The target is a PaaX-like C-terminal domain-containing protein, represented by the sequence: MVHHLRFFFEAGVDTPLWPEDMASPYGYPCDLARLPISRETRDELARLSEWYQSSIDWDYPPNPSPWSDEESRRFKQQALGALDVLRRELGAGFVVRDESLL

The starting design is a 94-residue minibinder: SEEVEVMARFIKNLIKKVFKDDPSVAEAAIESLYELLEAAKGNPIAEVEILIDGFKALLEKSTPDTLSEKDVKHIKKWIAWFKEKLEALKKAAQ

A model of the two together, with the target as the first chain:
Amino acid sequence: MVHHLRFFFEAGVDTPLWPEDMASPYGYPCDLARLPISRETRDELARLSEWYQSSIDWDYPPNPSPWSDEESRRFKQQALGALDVLRRELGAGFVVRDESLL
Amino acid sequence: SEEVEVMARFIKNLIKKVFKDDPSVAEAAIESLYELLEAAKGNPIAEVEILIDGFKALLEKSTPDTLSEKDVKHIKKWIAWFKEKLEALKKAAQ
Repeated sequence: MVHHLRFFFEAGVDTPLWPEDMASPYGYPCDLARLPISRETRDELARLSEWYQSSIDWDYPPNPSPWSDEESRRFKQQALGALDVLRRELGAGFVVRDESLL
Repeated sequence: SEEVEVMARFIKNLIKKVFKDDPSVAEAAIESLYELLEAAKGNPIAEVEILIDGFKALLEKSTPDTLSEKDVKHIKKWIAWFKEKLEALKKAAQ
């Protein structure tokens, strides 16, 4: 059985990893401790999620992101790097769809 | 509008936090939110009222284990902001 996961960052959420639906045994969003990934990968995903929160104007979220184009590019590069590590560690039992660029 | 879409996404994410142990309840609440907003489409007063009611309901249902002090502070600020917007919209409609 192959498990399908979604990778995207969300306001106020501390992990970018999501199951296909809310009934998943992994949680919604995923409880990273239930997945076969290293502590280092869990920590990196948490770091990226916290960094993503800084892209939001929390005084008034509809305002433009305070990130420069350079910071946005740096974040996207690191998020893709973390996704590659995540996919490698999860292995063939998992398929992760990258929705982070939507 | 874009503003309503952004804030609806924030309510959706907060619903997931408040009802983290009840995923079917969270799903139903999210569906209800978007059904209400679709029905209110093109009516800015109704849209803002739905947002305010959604944020208030989240505060009422929250506990320290579901929403952080920071989350609660943001929600209260946004409610106040939208109440001012609502009054301006109602005045403009007179």

The site consists mostly of loops. On one side, the target's Trp58, Asp59, Tyr60, Pro61 and Pro62 offer a ring-rich surface and a carboxylate to binder helices 1 and 4. On the other, helices 1 and 2 meet the target's Glu10 to Gly12, Met22, Tyr28 and the strand residue Trp18. All structures and outcomes here come from computation, and none from an assay. Each step makes one or more replacements in the running best and is compared with it.

Under M7H, the first step, the interface is predicted to become weaker. Met7, on binder helix 1, lies against the target's Pro61 and Pro62. A polar imidazole may suit these rings less than a flexible, nonpolar chain does, although the variant cannot be placed reliably. Met7 stays.

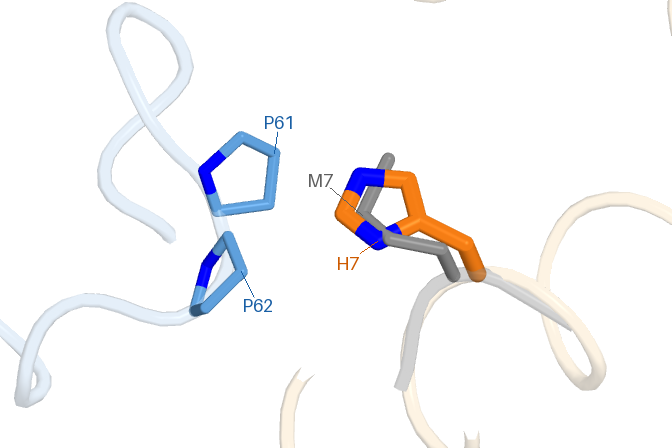
M7H beside target Pro61 and Pro62, with the old side chain gray, the new one orange and target residues blue. Only one of the repeated predictions is pictured each time, with dashes for its possible hydrogen bonds; the description keeps to bonds found in a majority of the models.

Together, V6N, R9K and H74F are predicted to make the binder stick less tightly, and are dropped. In the running best, Val6 touches both target prolines, Arg9 forms a salt bridge with target Glu10, and His74 on helix 4 rests on target Trp58. With three replacements and an uncertain pose, the loss cannot be apportioned.

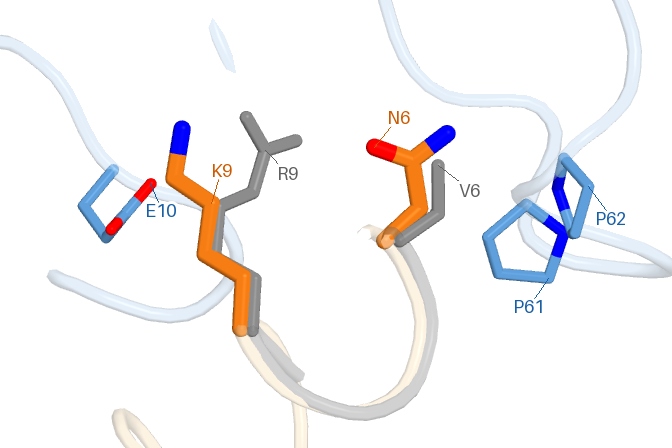
V6N and R9K laid onto the earlier design's pose, near target Glu10, Pro61 and Pro62.

With V6A, the binder is expected to bind less tightly. No dependable geometry emerges, but alanine probably covers less of the target's Pro61 and Pro62 than the branched valine does. Val6 is retained.

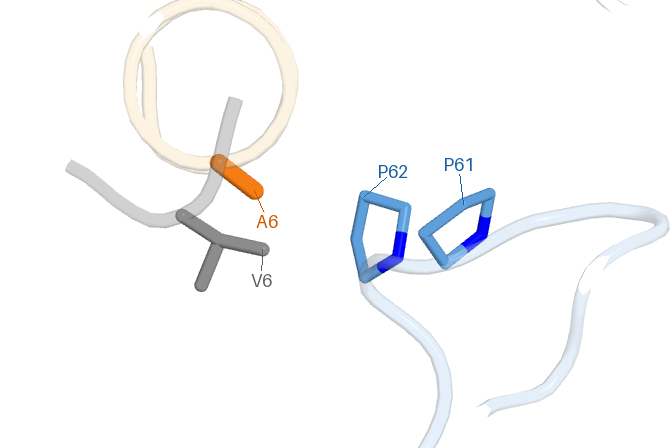
V6A beside target Pro61 and Pro62.

Under N13V, the modelled interface becomes neither stronger nor weaker. Asn13 on helix 1 hydrogen-bonds to the target's Glu10 and Ala11 backbone. Valine loses both bonds but still touches Glu10, while binder Lys16 gains a hydrogen bond to target Tyr28, which may compensate. The replacement is not adopted.

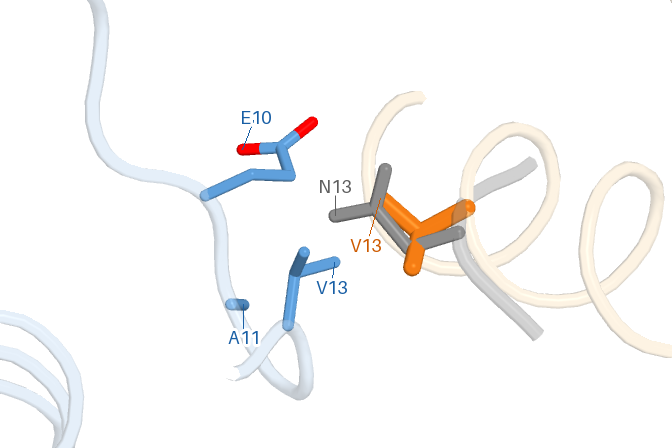
N13V with target Glu10, Ala11 and Val13.

V6A, F10Y and A26L together loosen the binder's predicted hold. Phe10 on helix 1 sits among the target's Ala11, Ile56, Trp58 and Pro61, while Ala26 on helix 2 only grazes target Met22. The variant's placement is unresolved, and since V6A is unfavorable alone, little follows about its companions. The starting design remains the running best.

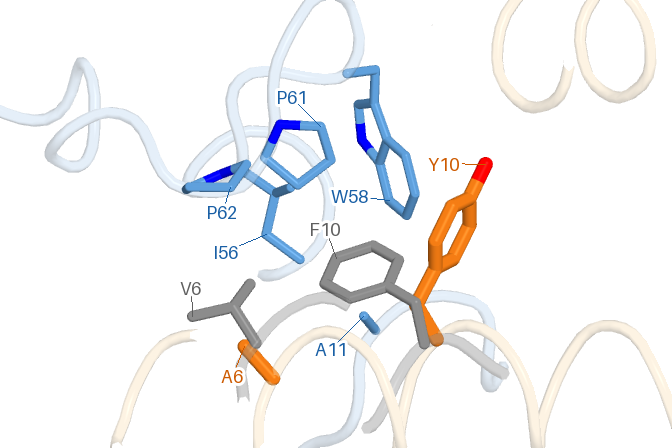
F10Y and V6A with target Ala11, Ile56, Trp58, Pro61 and Pro62.

With H74I, weaker binding is expected, so His74 stays. Its flat ring lies against target Trp58, where a chain branched close to the backbone may fit poorly. This is tentative, as the isoleucine has no reliable modelled position.

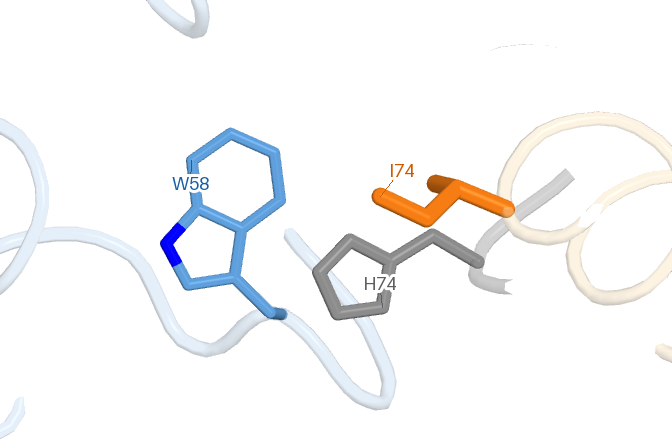
H74I beside target Trp58.

Under K16I, the interface is predicted to become much stronger. Lys16 on helix 1 contacts the target's Trp18 and Tyr28, whereas isoleucine contacts Met22 and Tyr28. This aromatic and sulfur-containing patch plausibly prefers a hydrocarbon to a charged group that must stay solvated. Ile16 enters the running best.

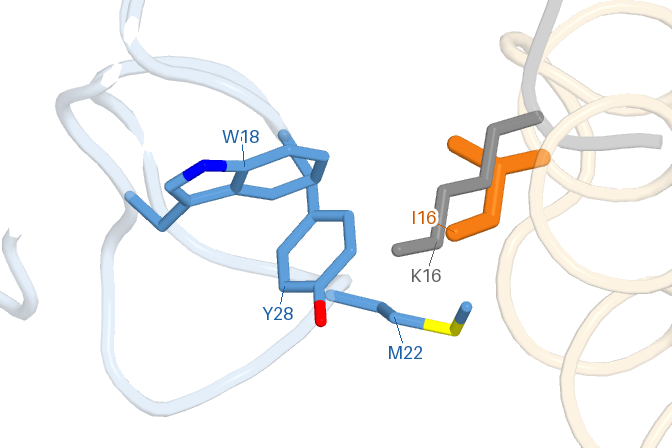
K16I with target Trp18, Met22 and Tyr28.

Put simply, H74K, W78E and W81F are predicted to make the binder stick far less tightly. All three alter helix 4, where His74 meets target Trp58, Trp81 meets target Tyr60, and Trp78 covers target Trp58 and Pro61 while hydrogen-bonding to the Trp58 backbone. Exchanging that last indole for a carboxylate looks costly, but the pose is uncertain and no replacement is isolated. None is kept.

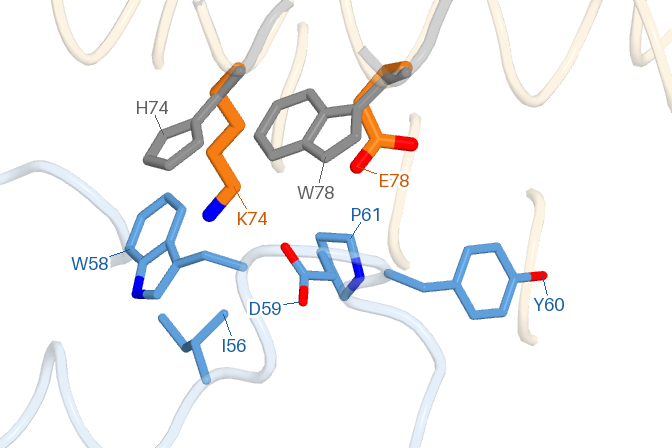
W78E and H74K laid onto the earlier design's pose, near target Ile56 and Trp58 to Pro61.

With H74M, K77H and W81K, the binder is expected to bind about as tightly as before. Met74 preserves the contact with target Trp58, and His77 exchanges the lysine's salt bridge to target Asp59 for hydrogen bonds and packing. Lys81 now pairs with Asp59 and still touches target Tyr60, which binder Phe82 also reaches. Gains and losses may cancel, and the running best is unchanged.

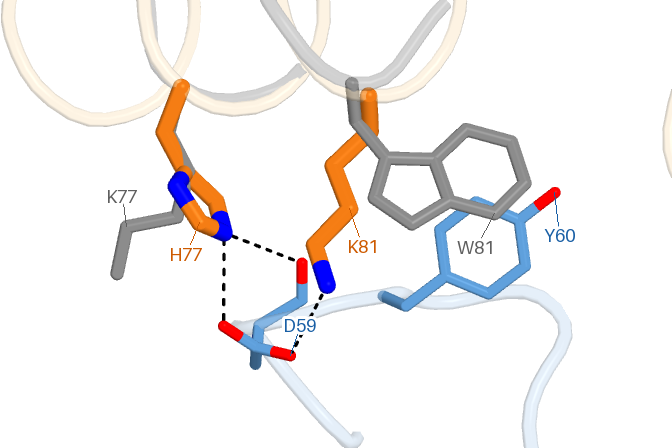
K77H and W81K beside target Asp59 and Tyr60.

Under W81K alone, the computed interface becomes stronger, and the replacement is carried forward. Lysine lies against target Tyr60 as tryptophan did, here without a salt bridge, and binder Phe82 again gains contact with that tyrosine. A slimmer chain may let helix 4 settle better against the loop. The comparison also suggests that H74M and K77H jointly offset this benefit in the previous step.

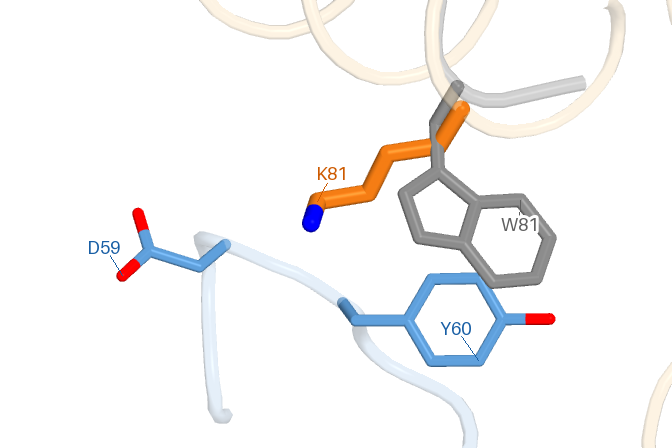
W81K beside target Asp59 and Tyr60.

K17R, A26G and K77R are predicted to make the binder hold less tightly, and are set aside. Lys17 on helix 1 hydrogen-bonds to the backbone of target Gly12, which arginine scarcely reaches. Gly26 loses a marginal contact with target Met22, and Arg77 keeps the salt bridge to target Asp59 but not the packing. Any of these losses could contribute, as could glycine's poor helix propensity.

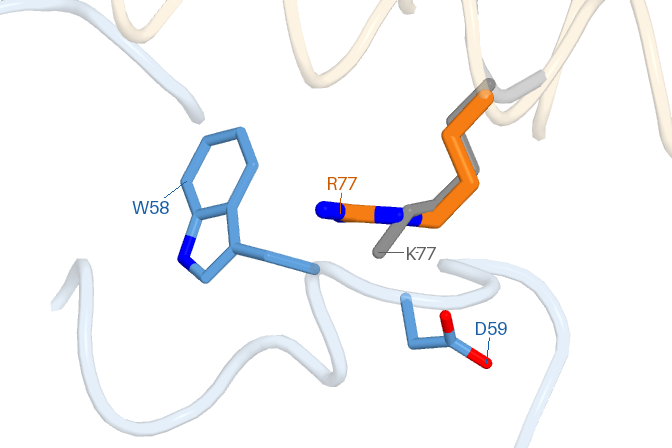
K77R with target Trp58 and Asp59.

With A26I and W78V, the binder is expected to bind far less tightly. Ile26, like alanine, only brushes target Met22. Val78 still touches target Pro61 but loses both the packing and the backbone hydrogen bond at target Trp58. Elsewhere, binder Val6 leaves Pro61 and binder Asn13 gains contact with target Val13. The missing indole is the likelier cause, though it is not tested alone. Neither replacement is retained.

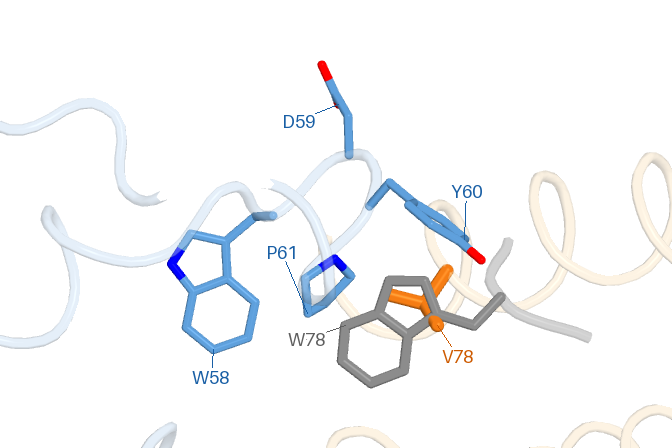
W78V with target Trp58, Asp59, Tyr60 and Pro61.

Under E2N and A26M, the interface is predicted to strengthen, and both join the running best. Asn2 on helix 1 just reaches target Pro62, where glutamate had no stable contact. Met26 extends onto the target's Met22 and Tyr28, a patch that alanine hardly touched. The added nonpolar packing is a plausible explanation, although a contribution from E2N cannot be excluded.

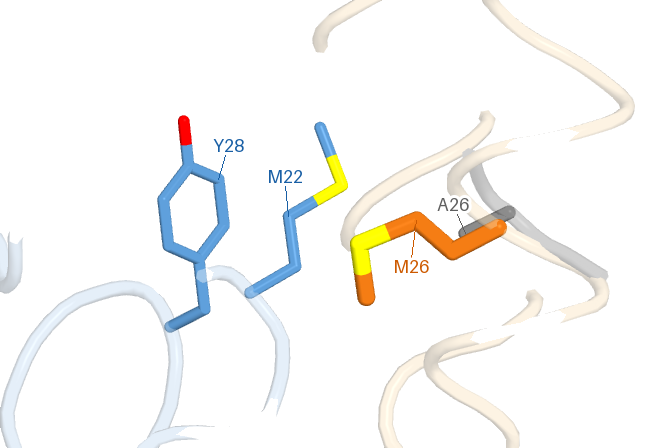
A26M beside target Met22 and Tyr28.

V6W, R9K and M26F greatly loosen the predicted grip and are discarded. Trp6 touches target Pro62 but not Pro61, Lys9 loses the arginine's salt bridge to target Glu10, and Phe26 keeps the methionine's partners. The binder's Phe10, Ile16 and Pro23 also lose contact with the target's Ile56, Trp18 and Met22, respectively. Such scattered losses suggest that the bulkier rings displace the binder.

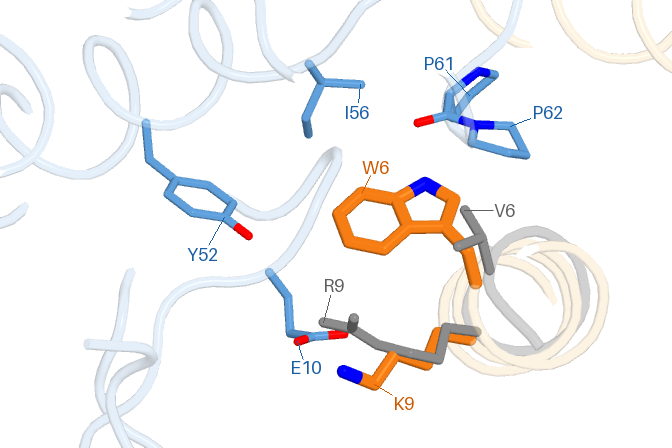
V6W and R9K with target Glu10, Tyr52, Ile56, Pro61 and Pro62.

With the reversion I16K, much weaker binding is expected. In this background both residues touch the target's Trp18 and Tyr28, so the difference probably lies in placing a charge against those rings. The binder also loses the Arg9 salt bridge, the Asn13 bond to the target's Ala11 backbone, and the contact of Ile30 with target Met22. Ile16 stays.

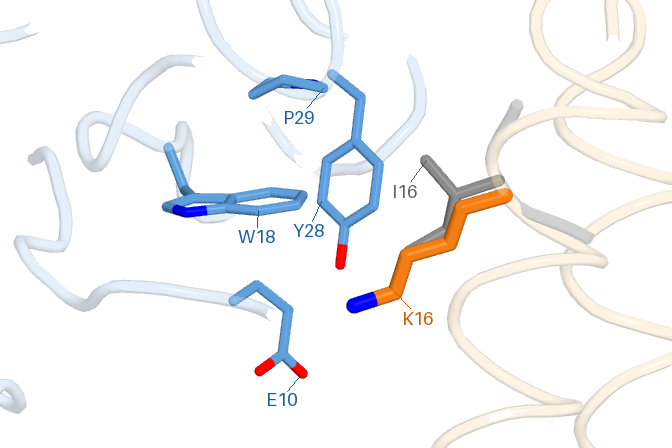
I16K with target Glu10, Trp18, Tyr28 and Pro29.

Under K41E and F82L, the modelled interface is about as strong as before. Binder position 41 lies in a loop and makes no lasting target contact with either charge. Phe82 by now only skims target Tyr60, as does leucine. Both positions appear peripheral, and the pair is not carried forward.

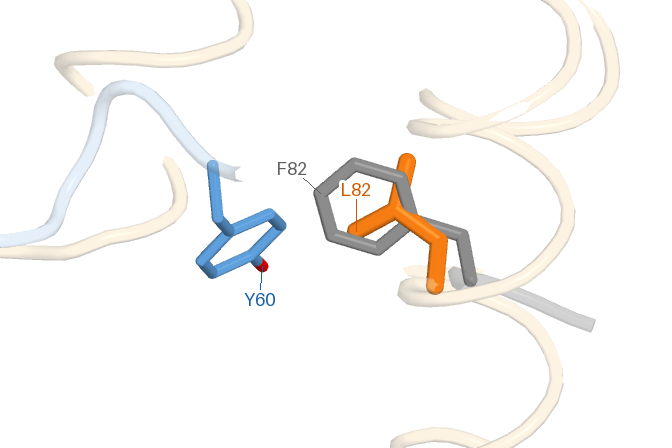
F82L beside target Tyr60.

N2Y, F10V and F82L are predicted to make the binder stick more tightly, and all three are kept. Binder positions 2 and 82 remain at the fringes of target Pro62 and Tyr60. Val10 retains only target Pro61 among the phenylalanine's partners, but binder Trp78 gains contact with target Tyr60 and a hydrogen bond to the target's Asp59 backbone. The smaller residue may let this loop fit more closely around Trp78, although the step does not isolate F10V.

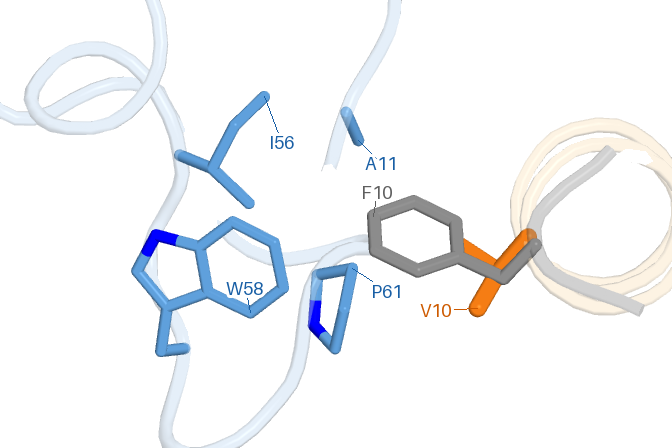
F10V with target Ala11, Ile56, Trp58 and Pro61.

With N13K, the binder is expected to bind far less tightly, so Asn13 remains. Lysine still touches the target's Glu10 and Val13 and even forms a salt bridge with Glu10. However, the asparagine's hydrogen bonds disappear, as does the bond from binder Lys17 to target Gly12. Since valine is tolerated in an earlier background, lysine's length or charge may matter more than the loss of the amide.

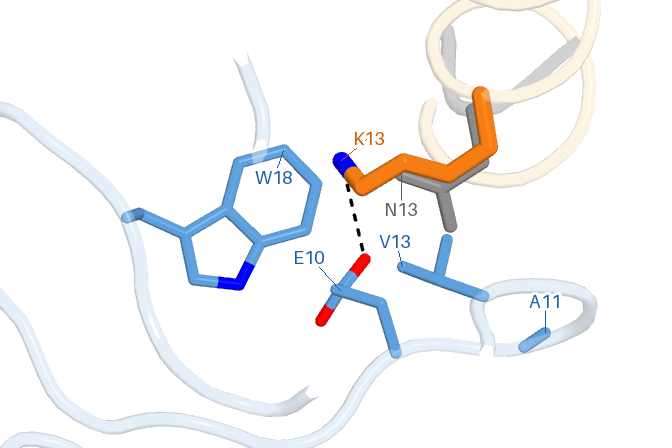
N13K with target Glu10, Ala11, Val13 and Trp18.

Under Y2K and K81E, the predicted interface becomes neither stronger nor weaker, and the running best stands. Lys2 has no persistent target contact. Glu81 stays against target Tyr60 but loses the packing and salt bridge that Lys81 by now makes with target Asp59, and binder Trp78 loses its Tyr60 contact. Tolerance of this charge reversal suggests that a slender chain matters more at position 81 than a positive charge does.

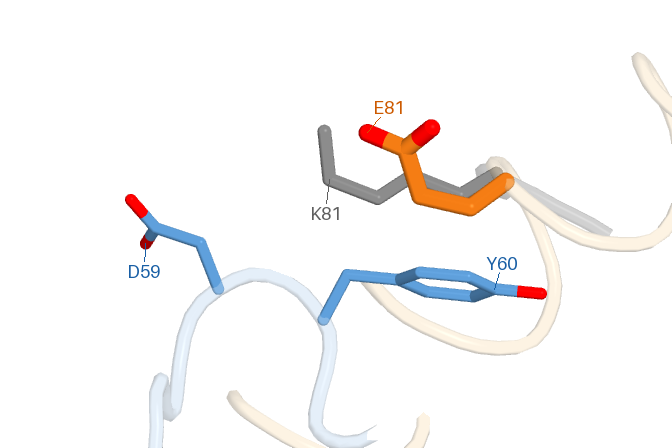
K81E beside target Asp59 and Tyr60.

The best design overall carries E2Y, F10V, K16I, A26M, W81K and F82L. It has a confidently modelled interface and is predicted to bind far better than the start. Its sequence is: SYEVEVMARVIKNLIIKVFKDDPSVMEAAIESLYELLEAAKGNPIAEVEILIDGFKALLEKSTPDTLSEKDVKHIKKWIAKLKEKLEALKKAAQ

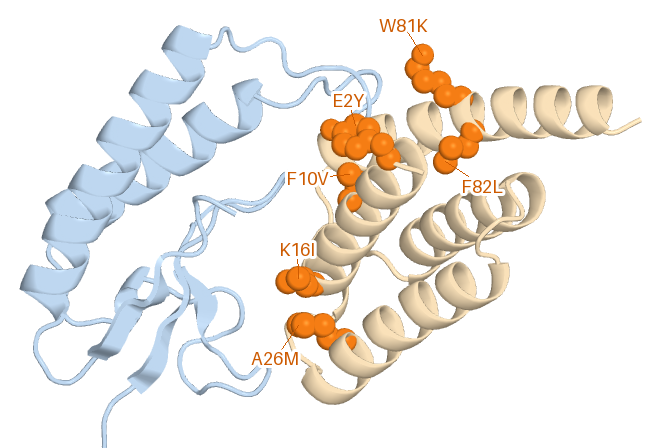
The final complex, with the target pale blue, the binder pale orange and side chains that differ from the start as orange spheres.

Against this target, the predictions favor nonpolar cover for the patch formed by Trp18, Met22 and Tyr28. Isoleucine at binder position 16 has the firmest support, and methionine at 26 is a probable contributor. Along the target loop from Trp58 to Pro62, they favor the binder's Val6 and Met7 on the prolines, His74 on Trp58, and Trp78, whose indole both packs and bonds to the backbone. Binder position 81 appears best served by a slender chain against target Tyr60, and position 10 can be as small as valine. The favored design also retains polar links from Glu3, Arg9, Asn13, Lys17 and Lys77 to the target's Tyr60, Glu10, Ala11, Gly12 and Asp59, respectively, though most are not tested individually.

The predictions argue most clearly against lysine at binder positions 13 and 16, followed by alanine at 6, histidine at 7 and isoleucine at 74. On the less direct evidence of combined replacements, they also disfavor removing Trp78 or placing a bulky ring at position 6.